# Side-chain swaps in a minibinder against a HEAT repeat protein

The target is a HEAT repeat domain-containing protein from Actinomycetes.

Target sequence: MDVNKVLVRAFVSVVVSIDLTDDEDIDPDVATDILEPAAALFRDLSEEGRREATSLILECAELEENPERRAAILEFPQAIGLLGDD

Starting binder sequence: SEEQVEKLFERLKREFEEQTGGELEISDEEIRKTARKALKKSGGREVPPLLIKQYLKYLKKIAEKKRAAAQ

Predicted complex (target, then binder):
Amino acid sequence: MDVNKVLVRAFVSVVVSIDLTDDEDIDPDVATDILEPAAALFRDLSEEGRREATSLILECAELEENPERRAAILEFPQAIGLLGDD
Amino acid sequence: SEEQVEKLFERLKREFEEQTGGELEISDEEIRKTARKALKKSGGREVPPLLIKQYLKYLKKIAEKKRAAAQ
Repeated sequence: MDVNKVLVRAFVSVVVSIDLTDDEDIDPDVATDILEPAAALFRDLSEEGRREATSLILECAELEENPERRAAILEFPQAIGLLGDD
Repeated sequence: SEEQVEKLFERLKREFEEQTGGELEISDEEIRKTARKALKKSGGREVPPLLIKQYLKYLKKIAEKKRAAAQ
């Protein structure tokens, strides 16, 4: 597996874990402080970069055995703003 | 900008009401405060759905605490 695929998979795993963690265990205000800088980096991607990132993220869904986590990964491109307009 | 704050406020208020079914109360002032916080953190850039979800969790937590205190 190449470095980019590993980095994307690692990143998605961390964010999905934060997203699915109960707000009693991770304060939503803390979660936004963690997630905002990461989300900002995605805004700078070109359209081709967005398509590439989306493809890599969706590959992570195929590798995920936990159904709840897999559903979160499938929603991730829209959730992080890669798909732009609705 | 103030236009961005109002736009995000309307979205947060709408989604809060949809998700809670009107069972939790939250003031417009609190939602607006949250919208300003979100835009400050984003540097005025569009707030993606993943972060909207977290801000809604924050608002629900405040509303639930207020409801519990009234019991």

Nothing here is measured: every structure and outcome comes from a computational prediction.

## Step 1: K41→N and L51→T

In the binder's helix 2, K41 forms salt bridges with target D29 and D33 and a hydrogen bond to T32. In helix 3, L51 rests against target T32, L35 and E36. With both swapped, predicted affinity is far lower than for the starting design, and the binder cannot be placed reliably. Losing the charge, the hydrophobic bulk or both may be responsible.

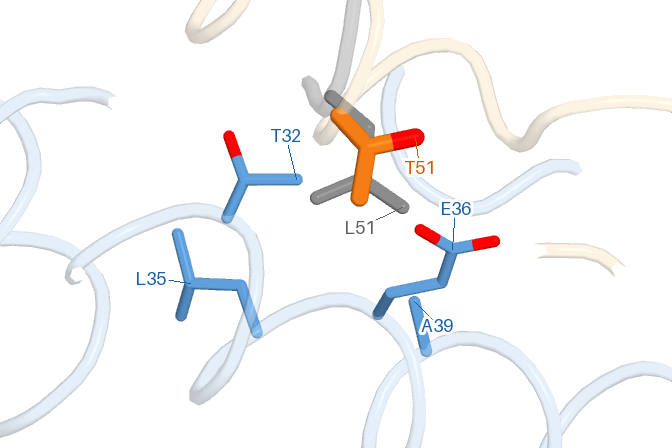
L51→T beside target T32, L35 and E36, with the old side chain gray, the new one orange and target residues blue. Here and below, any dashes link polar atoms that lie close in one sampled model; the text goes by what most predictions agree on, which may be fewer bonds.

## Step 2: L51→F and Y58→I

Both swaps are in helix 3, where L51 meets target T32, L35 and E36, and Y58 grazes target P28. The pair comes out far behind in the prediction. No dependable complex emerges. Phenylalanine may be too bulky for the leucine's site, though Y58→I could also be the cause.

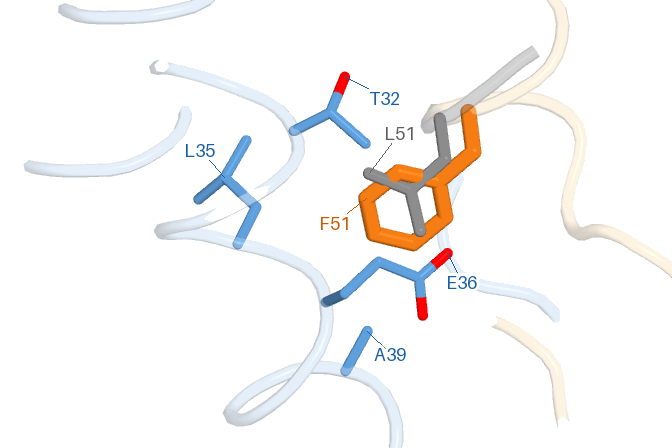
L51→F among target T32, L35, E36 and A39.

## Step 3: R45→H

Binder loop residue R45 pairs with target D44 but also lies against the positively charged target R43. Predicted affinity is essentially unchanged, so the starting design remains the running best. Histidine still touches target R43, and relief from repulsion may offset the lost salt bridge.

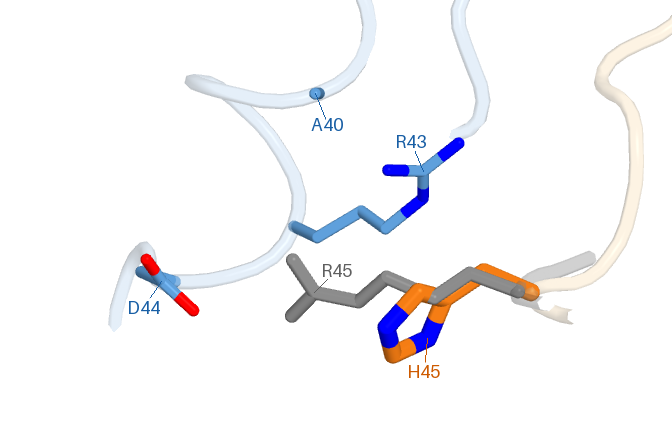
R45→H near target A40, R43 and D44.

## Step 4: R45→H and K53→R

The same loop swap, beside target R43 and D44, is joined by one in helix 3, where K53 leans on target D19 and forms a salt bridge with it. This design comes out ahead in the prediction, and both swaps carry forward.

R53 keeps the salt bridge, and binder L50 gains contact with target V15. Since R45→H alone is neutral, K53→R probably supplies the gain, perhaps because arginine's broad guanidinium group suits the carboxylate.

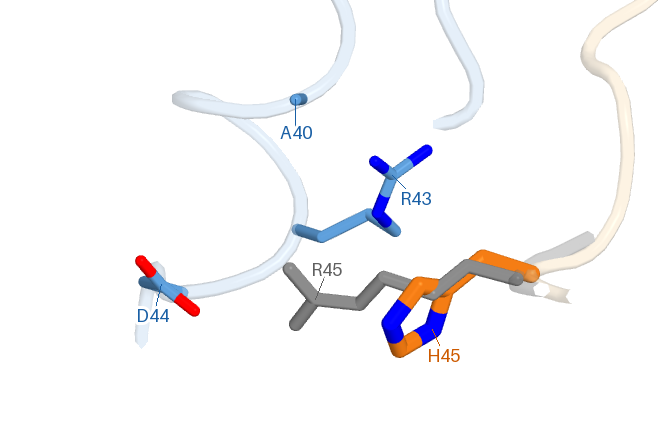
The R45→H swap with target A40, R43 and D44.

## Step 5: H45→N and K57→M

Binder H45 touches target R43. In helix 3, K57 lies along target P28 and donates hydrogen bonds to the backbone of target D19 and T21. Predicted affinity is far lower than for the running best, with no trustworthy binding geometry. Methionine cannot donate those bonds, a plausible cause, although the loop changes too.

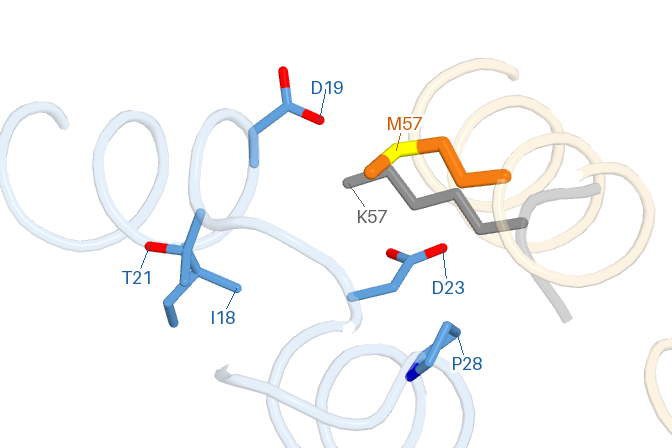
K57→M beside target D19, T21, D23 and P28.

## Step 6: P49→N and R53→K

At the start of helix 3, P49 sits on target A79, while R53 pairs with target D19. The variant comes out behind in the prediction. N49 keeps its contact and adds a backbone hydrogen bond to target A79, and K53 retains the salt bridge. Undoing step 4's arginine may account for the drop, as may losing proline's rigidity.

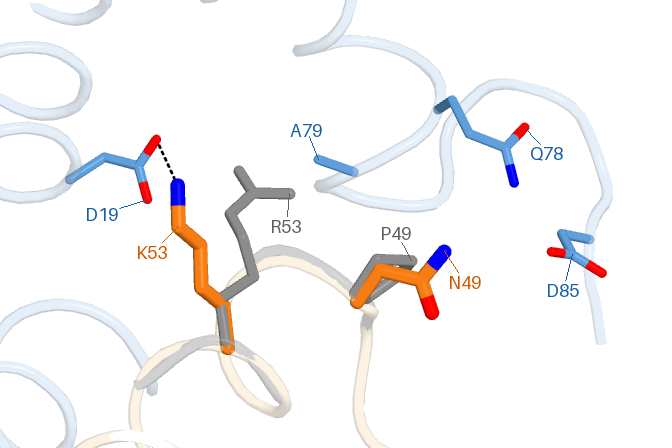
P49→N and R53→K with target D19, Q78, A79 and D85.

## Step 7: K41→Y and K61→F

Binder K41 bonds with target D29, T32 and D33, whereas K61, in helix 3, only skims target D23 and P28. The prediction puts this design far behind and gives no reliable placement. Aromatic rings replace positive charges facing an acidic surface, and K41's richer contacts suggest it is the costlier loss.

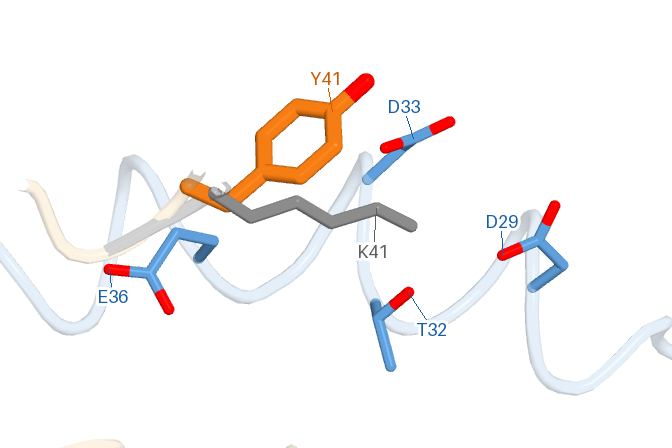
K41→Y laid onto the earlier design's pose, near target D29, T32, D33 and E36.

## Step 8: Y55→N

In helix 3, Y55 covers target T32. With asparagine there, predicted affinity is lower. N55 hardly reaches the threonine, and binder K41 loses its hydrogen bond to the backbone of target D29, although binder Y58 now touches that aspartate. The tyrosine ring probably provides packing that a short polar side chain cannot.

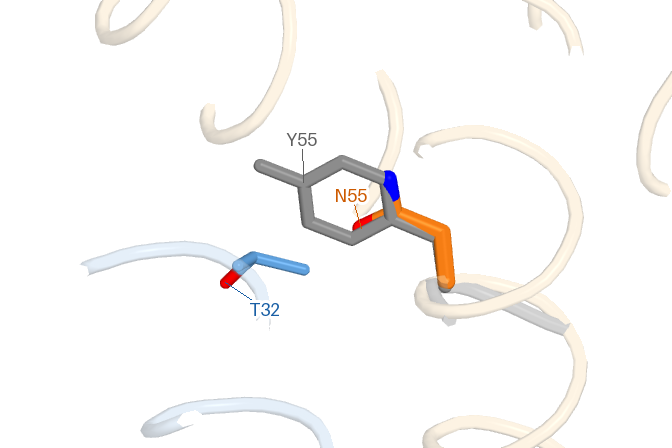
Y55→N next to target T32.

## Step 9: P48→M and K57→Q

Binder loop residue P48 rests on target I80, and K57 bonds to the backbone of target D19 and T21. Together the swaps come out far behind in the prediction. The complex is too uncertain to read contacts from. A loosened loop or the loss of lysine's charge and reach could each explain this.

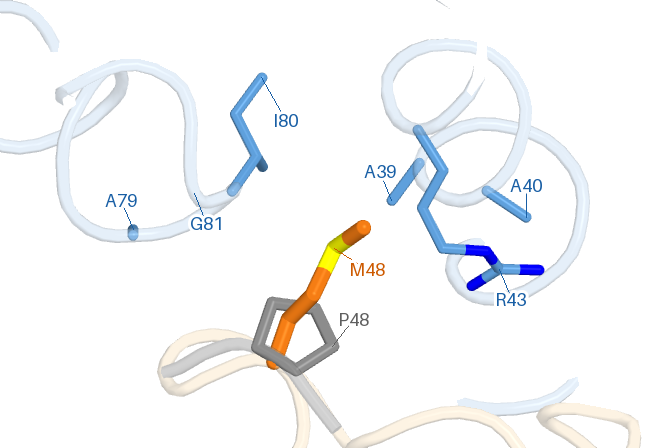
P48→M amid target A39, R43, A79 and I80.

## Step 10: K41→E

This swap reverses the charge of binder K41, which engages target D29, T32 and D33. Predicted affinity is far lower. E41 loses the lysine's bonds and sits close to the like-charged target D33, while binder Y58 picks up target D29. This single swap ties the loss to position 41, most likely because repulsion replaces attraction.

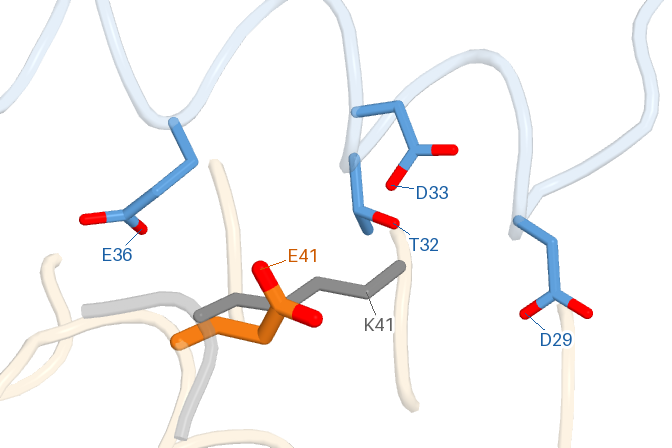
K41→E facing target D29, T32, D33 and E36.

## Step 11: E64→R

Late in helix 3, E64 has no consistent contact with the target. Arginine comes out ahead in the prediction and joins the running best. R64 forms a salt bridge with target loop residue D23. A long, positive side chain apparently extends the interface to an acidic patch that glutamate cannot pair with.

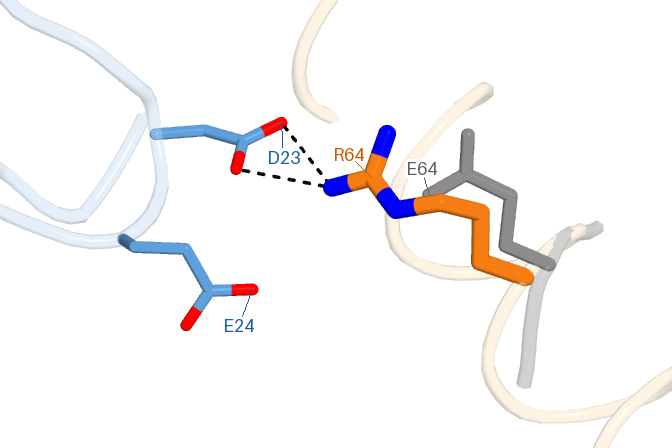
E64→R with target D23 and E24.

## Step 12: Y55→L and K57→R

Binder Y55 lies on target T32, and K57 bonds to the backbone of target D19 and T21. Against the running best, predicted affinity is far lower.

L55 only brushes target T32. R57 gains a salt bridge with target D19 but loses the bond to T21, and binder K41 and K61 each lose a hydrogen bond. Arginine may fit this backbone site poorly despite its charge, though thinner packing at position 55 could contribute.

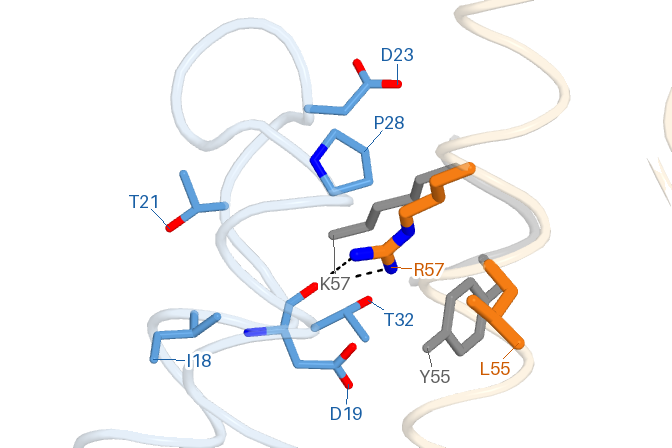
K57→R and Y55→L near target D19, T21, P28 and T32.

## Step 13: H45→Q

In the binder loop, H45 lies against target R43. Glutamine comes out about level in the prediction and is not kept. It makes the same contact, while binder E46 gains a backbone hydrogen bond to target R43 and binder Y58 meets target D29. Position 45 seems fairly tolerant.

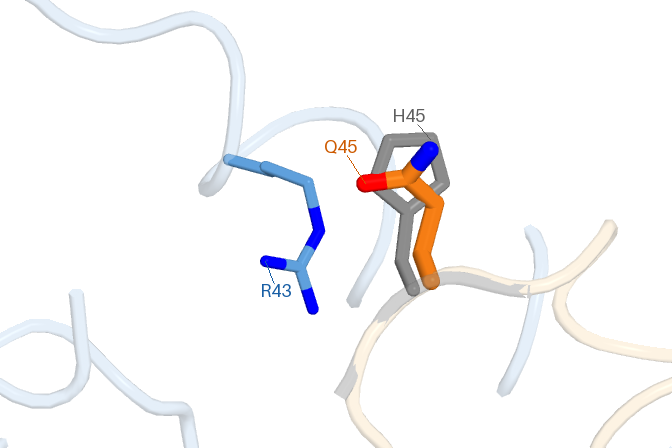
H45→Q beside target R43.

## Step 14: E46→K and Y58→A

Binder loop residue E46 sits near the like-charged target D86, and Y58 makes only glancing contact with target P28. Predicted affinity is higher, and both swaps enter the running best.

K46 touches target D86 and hydrogen-bonds to its backbone, and A58 settles against target P28. Binder K57 gains contact with target D23, though K41 loses its salt bridge to target D29. Removing repulsion and trimming bulk are both plausible benefits, and this step cannot separate them.

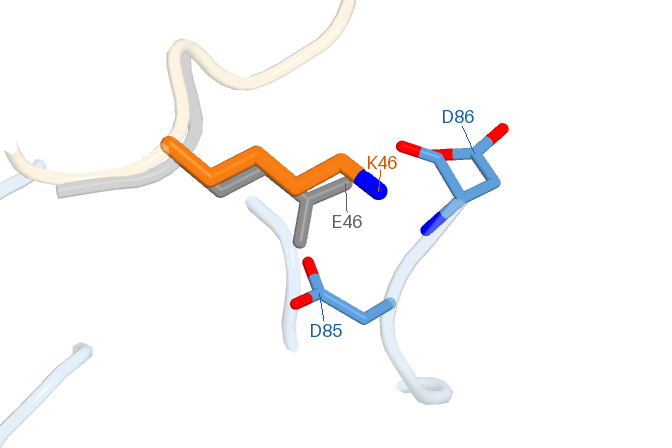
E46→K with target D85 and D86.

## Step 15: K57→R and A58→Y

Binder K57 bonds to the backbone of target D19 and T21, and both it and A58 contact target P28. The design comes out far behind in the prediction.

R57 again trades the bond to target T21 for a salt bridge with D19, and the restored tyrosine lies on target D29. Farther along, binder K61 loses packing against target D23, and R64 loses a salt bridge with target E24. The echo of step 12 casts suspicion on arginine, but neither step tests it alone.

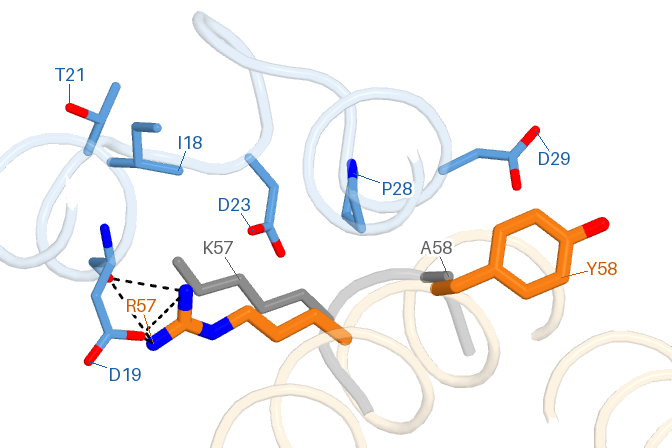
K57→R and A58→Y among target D19, T21, D23, P28 and D29.

## Step 16: R11→Y and Q54→M

In helix 1, R11 just reaches target D86. In helix 3, Q54 sits against target A31 and T32. Predicted affinity is lower, so neither swap is kept.

Y11 makes no lasting contact. M54 additionally touches target D19 and L35, but binder L50 loses target V15, K57 loses target D23, and K41 loses its bond to the backbone of target D29. Methionine may gain its packing at its neighbors' expense, though R11→Y could also matter.

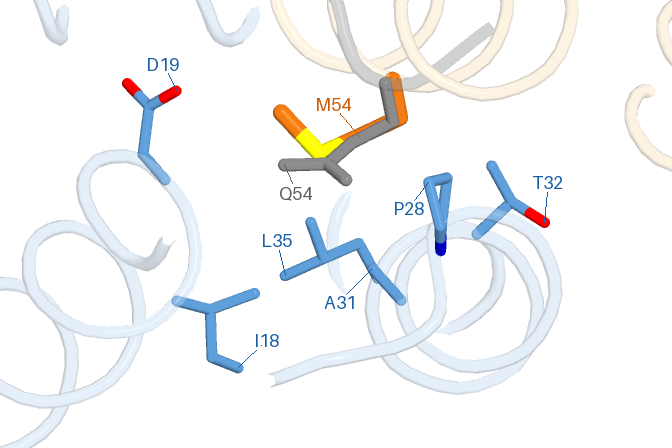
Q54→M surrounded by target D19, A31, T32 and L35.

## The final design and what the target favors

The best design is that of step 14, carrying R45→H, E46→K, K53→R, Y58→A and E64→R. Its predicted affinity is far higher than the starting design's, and its interface is modelled with confidence.

Final binder sequence: SEEQVEKLFERLKREFEEQTGGELEISDEEIRKTARKALKKSGGHKVPPLLIRQYLKALKKIARKKRAAAQ

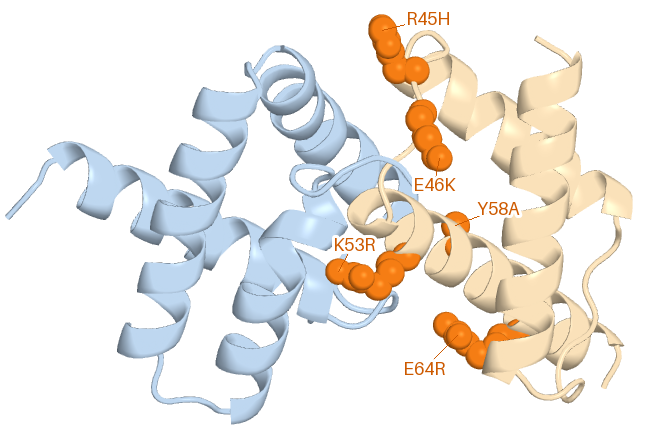
The final complex, with the target pale blue, the binder pale orange and side chains that differ from the start as orange spheres.

The predictions favor a hydrophobic center bordered by positive charge. In the center, binder P48 and P49 meet target I80 and A79, binder L50 and L51 gather around target L35, and binder Q54 and Y55 cover target T32. Of these, only position 55 is tested alone, and there tyrosine is favored over asparagine.

Around that center, they favor lysine at binder position 41 for target D29, T32 and D33, arginine at 53 for target D19, and arginine at 64 for target D23 and E24. Paired swaps also point, less firmly, to lysine at 57 for the target backbone at D19 and T21, lysine at 46 near target D86, and a small residue at 58 against target P28.

The predictions disfavor acidic side chains facing the target's aspartates, and every tested design that replaces binder K41, L51 or K57 falls far behind. Keeping a charge or adding contacts does not by itself raise predicted affinity: a side chain apparently also has to fit without disturbing the bonds around it.